# Side-chain changes in a minibinder against a DUF3024 protein

The target was a DUF3024 domain-containing protein from Sphingobacterium siyangense, and the sequence used may represent one domain of it.

Target sequence: MDKKELLSMIEIQLKSFIDSKRPKDAEVCKKLDFDYWRDGKTALMFEIRPQWNDPTNILELPFAKLRFVKAAKIWKLYWMRGSGK

The site combined a long N-terminal helix with neighbouring strands rich in aromatic residues. A helical minibinder of 93 residues was modelled across both.

Starting binder: SREEFEDFFDENGLSPEAFAEIIDEAEDAVDELSDSELSRIPRSAMNRIIASFVSELIRIMQASPSLSRSERERLYRRARRNFLRAIRRELAQ

A model of the two together, with the target as the first chain:
């Protein structure tokens, strides 16, 4: 095992904990299909859903960005906006 | 929807910021190790050490809304110390 694999295993278990909190009702769970992706000090959260007019096309729609604010040493969340608000 | 994801996190006492923070802290802890050290640890021992470390990080994440930054940093230092100590103990065997 190397460091990259070790970090991946840790991330998988952390995601599994989040997944364990999803509703068990299949209809409710469909509304909470999301995933997380990180690159260094930036992360994205995105919704996963089939395109309504082509269900074979799976969309990954970002809804939040997380950035590490170095001066304050905190992660800050920014909700993604389609209208520029 | 955004509101559904917000509600999911709030209802479970979770925060996306705290989740990103614990992953970043995990990366810092892993970066203190070498690939050579990790190659010598049995997979079963490594799995137990990972589970313990993850459990500590989750507890910090769940407590984060009630903690100051300095309180979180202290808990991260303790979690990292416990993790590295467990690894170093396996290497000494």

Every effect on binding described here came from a computational assessment of predicted structures, and nothing was measured. Each round changed the template, meaning the best design up to that point.

## Round 1: F8D and L33F

Binder F8 lay against target I18, K21, R22, L32 and F34, while the backbone of binder L33 hydrogen-bonded to target K3. The model suggested that F8D with L33F left affinity far lower, and the template was kept. The variant could not be placed reliably on the target. A charge in a largely nonpolar pocket was a plausible cause, although the two changes were not separated.

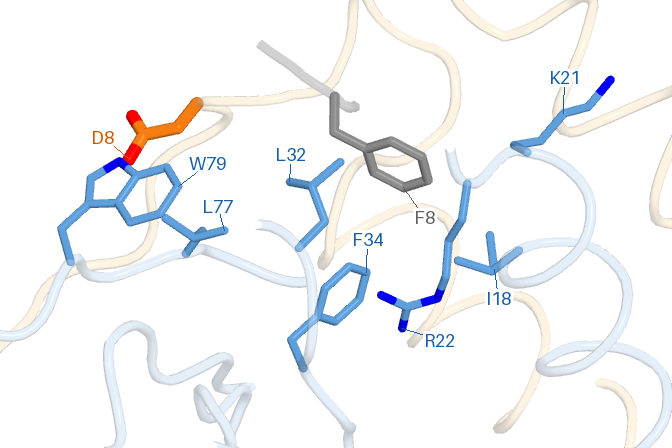
F8D laid onto the template's pose, with the old side chain gray, the new one orange and target residues, including I18, K21, R22, L32 and F34, blue. The close-ups each come from a single predicted structure, whose polar contacts are dashed; only those that persist from model to model count as bonds in the text.

## Round 2: R2Y and I23M

Binder R2 touched target W79 and sat near the like-charged R81, and binder I23 contacted target E11, Y36 and R38. Swapping in R2Y and I23M was predicted to give a stronger binder, which became the template. Y2 met target F63, W79 and R81, hydrogen-bonding to the last, whereas M23 kept only target E11 and Y36. Added packing and relief of repulsion at position 2 may have explained the gain, but this round isolated neither change.

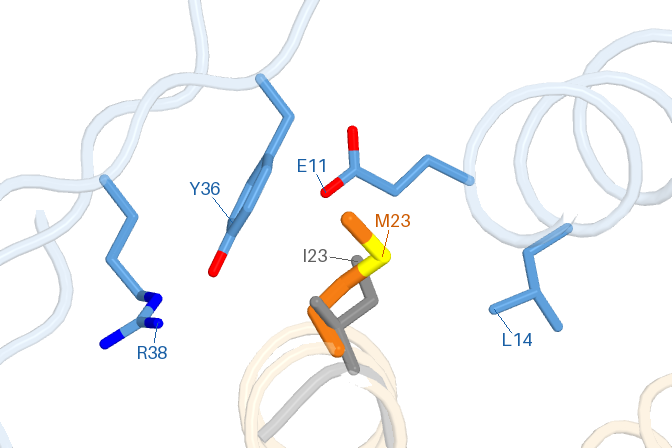
I23M beside target E11, L14, Y36 and R38.

## Round 3: E17K

In the binder's second helix, E17 rested on target L66, W75 and L77. Assessment of E17K suggested poorer binding, and the change was dropped. Of those partners, lysine retained only L77. Lost packing on the strands may have mattered, apart from any effect of reversing the charge.

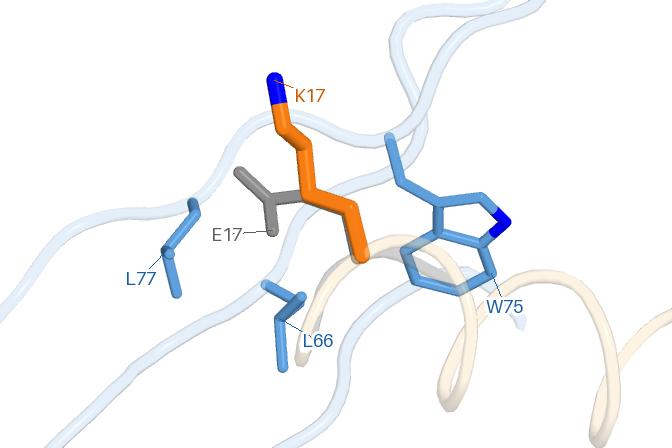
E17K with target L66, W75 and L77.

## Round 4: A20F

Binder A20, a turn further along, touched target L66 and W75. With A20F, the binder was expected to bind more strongly, and the change entered the template. The ring kept both contacts and reached target Y36, R38 and A43, while binder D24 gained a hydrogen bond to target W75. Phenylalanine probably filled a hollow over the strands that a methyl group had left mostly empty.

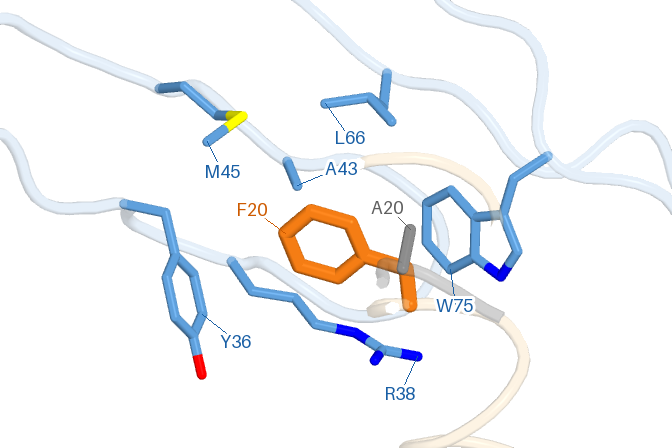
A20F among target Y36, R38, A43, M45, L66 and W75.

## Round 5: E6W and D35Y

Binder E6 lay on target W79, and binder D35 touched target D2 and hydrogen-bonded to the backbone of target K3. In the variant with E6W and D35Y, predicted recognition of the target was much poorer, so neither was retained. W6 contacted target L77 and W79, while Y35 found no lasting partner. Binder Y2 and F9 lost contact with target R81 and F63, respectively, hinting that the bulky indole disturbed the first helix, though its share of the loss was uncertain.

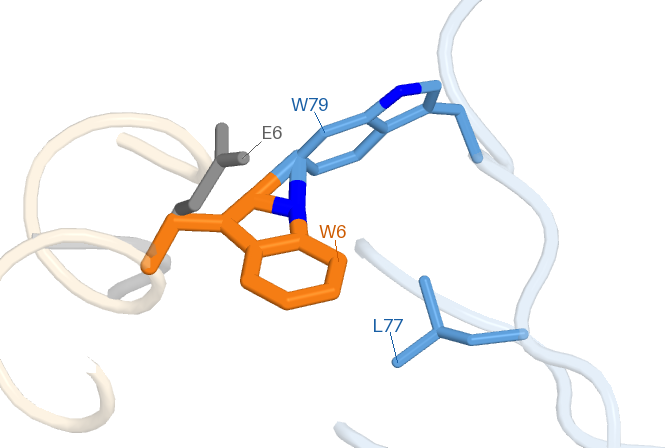
E6W next to target L77 and W79.

## Round 6: E17I and A26M

Binder E17 contacted target W75 and L77, whereas binder A26 only grazed target L7 and I10. Modelling put affinity lower after E17I and A26M, and the template stood. I17 lost target W75, as lysine had, and M26 pressed against target L7, I10 and E11. The missing tryptophan contact, crowding at the target helix, or both could have been responsible.

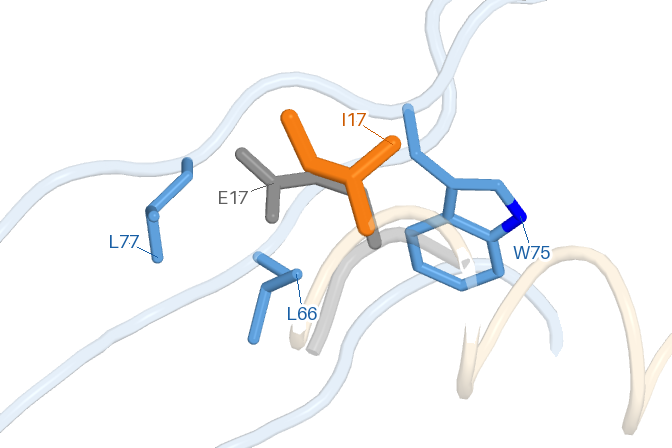
E17I with target L66, W75 and L77.

## Round 7: E21F

Binder E21 made only marginal contact with target W75. Introducing E21F gave a predicted binder of about equal strength and was not carried forward. The ring merely brushed target K73 and W75. Unlike neighbouring position 20, this position apparently lay too far toward the rim to bury an aromatic group.

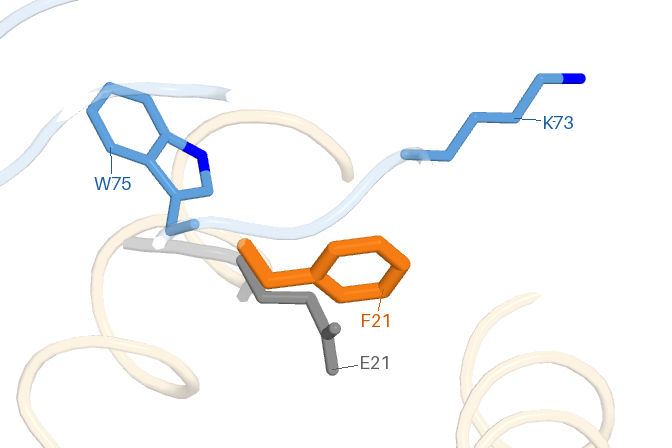
E21F near target K73 and W75.

## Round 8: A26Y

The small binder residue A26, just within reach of target L7 and I10, was next changed alone. Evaluation of A26Y suggested much poorer binding, and alanine stayed. Tyrosine packed against target L7, I10 and E11 and hydrogen-bonded to target E11 and Y36, yet distant binder F5 lost target L32 and E47. The large ring probably acted as a wedge, making local contacts while shifting the binder elsewhere.

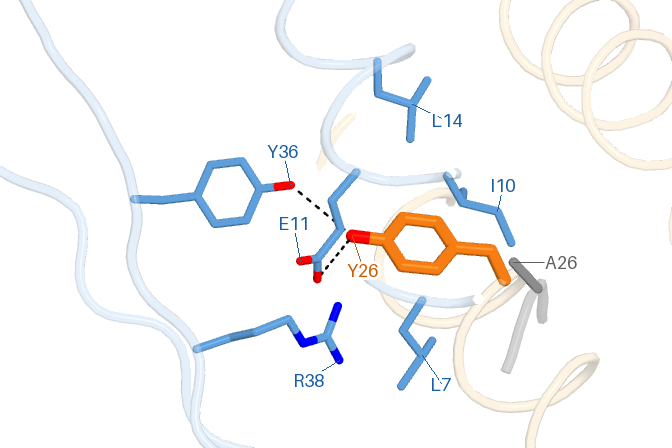
A26Y among target L7, I10, E11, L14, Y36 and R38.

## Round 9: D35I and M61Y

Binder D35 engaged target D2 and the K3 backbone, while M61, in the binder's fourth helix, touched target F17 and I18. Carrying D35I and M61Y, the binder was expected to bind less strongly, and both were discarded. I35 had no stable target contact, and Y61 reached the same residues as methionine. Binder F9, F19 and L38 each lost some packing, but the contacts did not reveal which change was at fault.

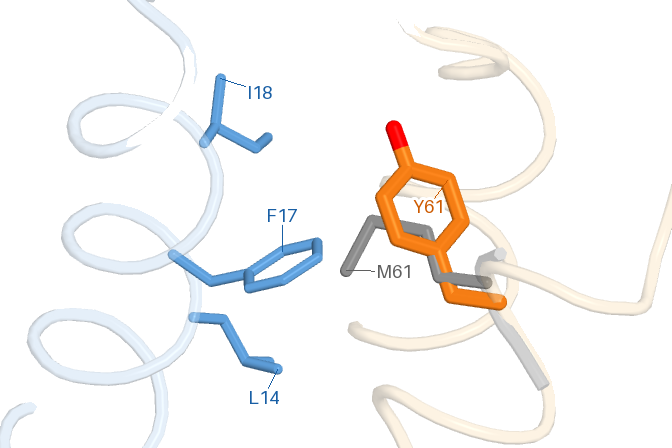
M61Y beside target L14, F17 and I18.

## Round 10: M23I

In the template, binder M23 now touched only target E11. In the M23I variant, which restored the starting residue, predicted recognition was better, and this design became the template. Isoleucine contacted target E11, Y36 and R38. Binder F20 also gained target M45, and binder E27 formed a salt bridge with target R38. The compact, branched side chain seemed to fit better between helix and strand, which suggested that R2Y had driven the gain in round 2.

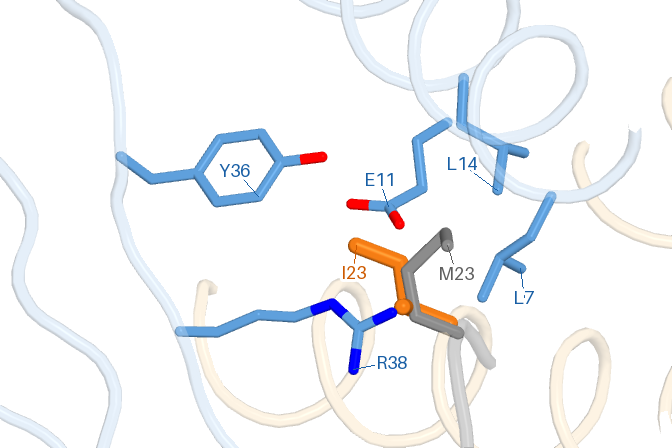
M23I among target L7, E11, L14, Y36 and R38.

## Round 11: Y2R and V54I

Binder Y2 lay against target F63, W79, M80 and R81, and binder V54 against target I10 and Q13. The model indicated far lower affinity with Y2R and V54I, and the template was unchanged. R2 lost both aromatic partners and remained beside target R81, while I54 added target L14. Poorer packing and charge repulsion at position 2 would agree with round 2, although crowding by I54 could not be excluded.

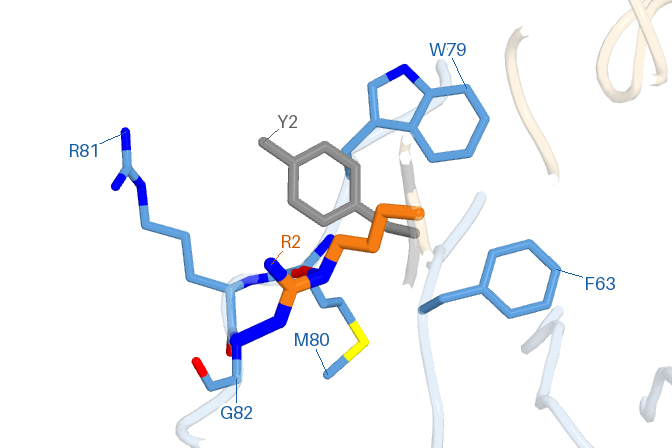
Y2R with target F63, W79, M80, R81 and G82.

## Round 12: Y2F

Y2F removed only the hydroxyl from binder Y2, which contacted target F63, W79, M80 and R81. The swap was predicted to leave a roughly equivalent binder, and tyrosine was kept. Phenylalanine preserved all of these contacts, implying that the ring's packing mattered more than hydrogen bonding by the hydroxyl.

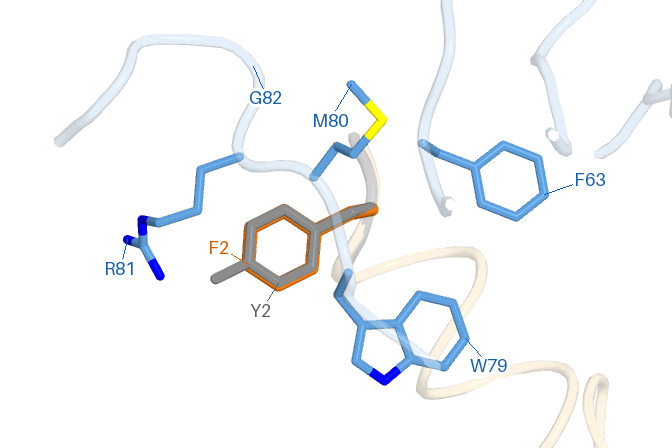
Y2F with target F63, W79, M80, R81 and G82.

## Round 13: F8Q

Binder F8 sat among target I18, K21, R22 and L32. Calculations on F8Q suggested poorer binding, so phenylalanine remained. Glutamine hydrogen-bonded to target R22 and touched target P23, but gave up the other partners. A new polar bond evidently did not repay the lost nonpolar packing, consistent with the aspartate variant in round 1.

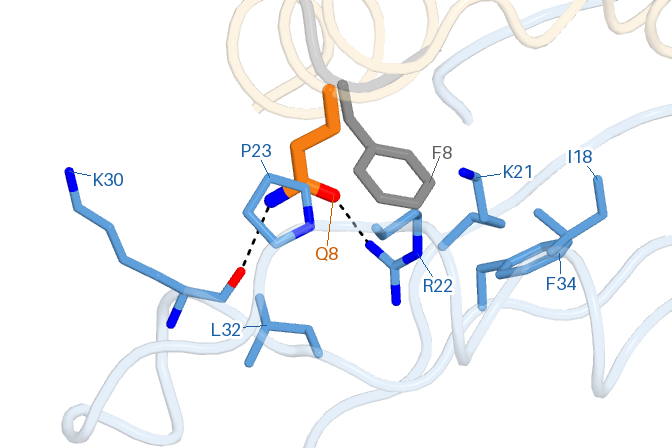
F8Q with nearby target residues, including I18, K21, R22, P23 and L32.

## Round 14: D35W

D35, in the binder's third helix, still touched target D2 and bonded to the K3 backbone. With D35W, the binder was expected to bind about as strongly, and the change was not adopted. Tryptophan made no persistent target contact, so the aspartate's interactions appeared dispensable. This pointed toward E6W and M61Y as the likelier liabilities in rounds 5 and 9, although neither was tested alone.

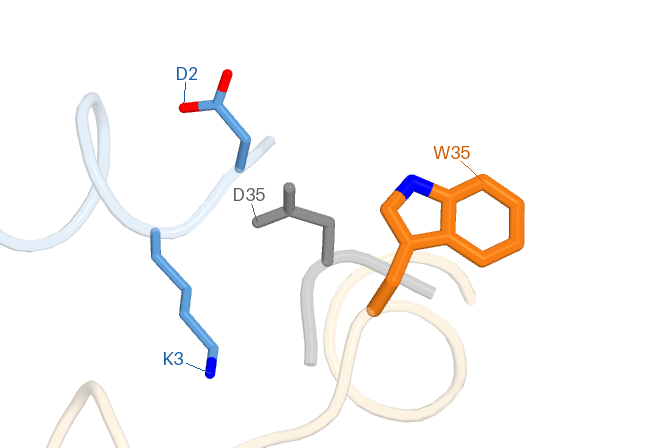
D35W near target D2 and K3.

## Round 15: L33K and L38V

The binder's loop residue L33 bonded through its backbone to target K3, and binder L38 touched target D2, K3 and L6. In the variant with L33K and L38V, modelled recognition was essentially intact, and the template stayed. K33 kept the backbone bond, while V38 retained leucine's partners and added target M1. Binder D31 also formed a salt bridge with target K3, perhaps too exposed to solvent to contribute much.

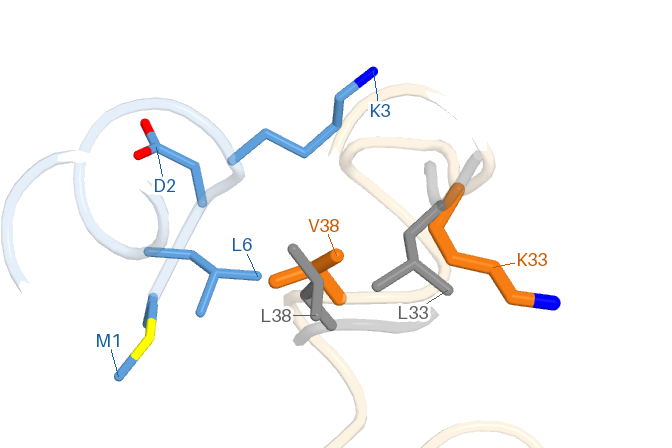
L38V and L33K with target M1, D2, K3 and L6.

## Round 16: L33M

Binder L33, linked to target K3 only through its backbone, was then changed alone. The model suggested that L33M left affinity about where it was, and leucine was retained. The hydrogen bond persisted, as is reasonable for a main-chain interaction. Binder D35 lost its hold on target D2 and K3, again without apparent cost.

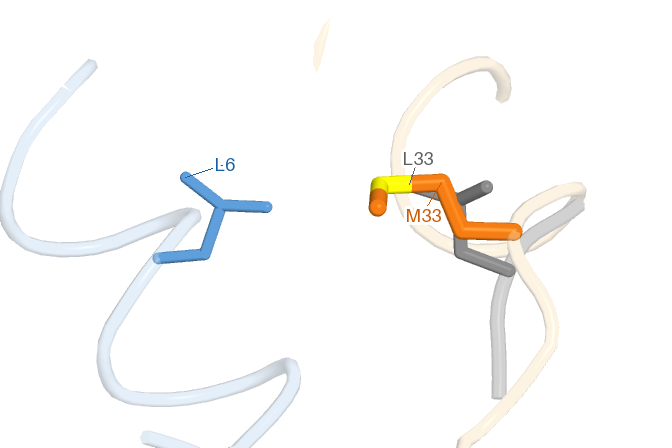
L33M near target L6.

## Round 17: Y2M and E6Q

Binder Y2 covered target F63, W79, M80 and R81, with binder E6 also touching W79. Substituting Y2M and E6Q gave a binder predicted to be about equally good, and neither was carried forward. Both new residues kept the earlier contacts. Unless the changes offset each other, position 2 needed a sizeable nonpolar group but not necessarily a ring, and position 6 did not need a charge.

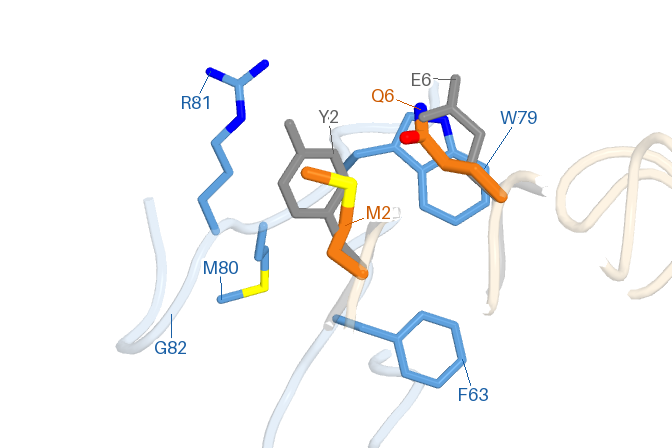
Y2M and E6Q with target F63, W79, M80, R81 and G82.

## Round 18: F53Y

F53, in the binder's fourth helix, rested on target I10. Assessment of F53Y suggested essentially unchanged binding, and the template was kept. Tyrosine made the same contact, and its hydroxyl appeared to find no partner on the target.

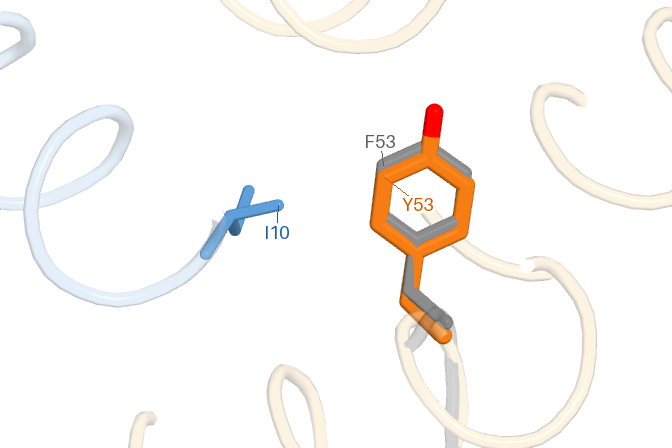
F53Y beside target I10.

## The design carrying R2Y and A20F

The best design was the template from round 10, which differed from the start only by R2Y and A20F. Its predicted binding was far better than that of the starting binder, and its interface was modelled with confidence.

Final binder: SYEEFEDFFDENGLSPEAFFEIIDEAEDAVDELSDSELSRIPRSAMNRIIASFVSELIRIMQASPSLSRSERERLYRRARRNFLRAIRRELAQ

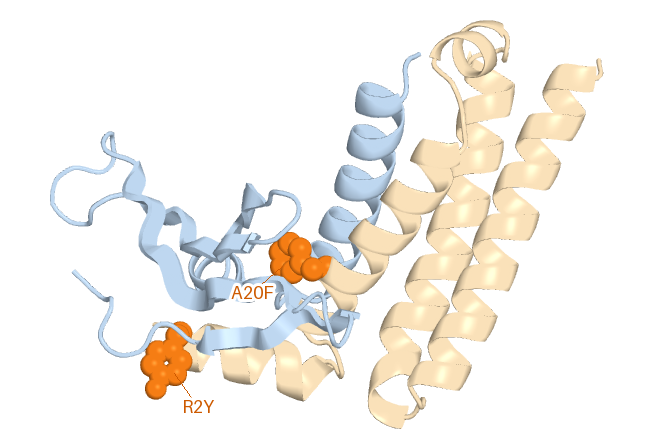
The whole final complex, with the target pale blue, the binder pale orange and the side chains changed by R2Y and A20F as orange spheres.

The predictions favored nonpolar packing from the binder's first two helices. Position 2 suited tyrosine, phenylalanine or probably methionine against target F63 and W79. Position 8 favored phenylalanine among target I18, K21, R22 and L32. Position 20 favored phenylalanine over alanine between target Y36 and W75, and position 23 favored isoleucine over methionine beside target Y36 and R38. Binder F5, F9 and F19 also packed broadly but were never varied.

Elsewhere, the predictions favored keeping a small residue at binder position 26 and glutamate at 17, while the single changes at 21, 33, 35 and 53 made little difference. They disfavored polar residues at 8, bulk at 26 and lysine at 17. On the weaker evidence of paired changes, arginine at 2, tryptophan at 6 and tyrosine at 61 were also best avoided. Added size appeared to help only where the target had room for it, and new hydrogen bonds did not make up for disturbed packing.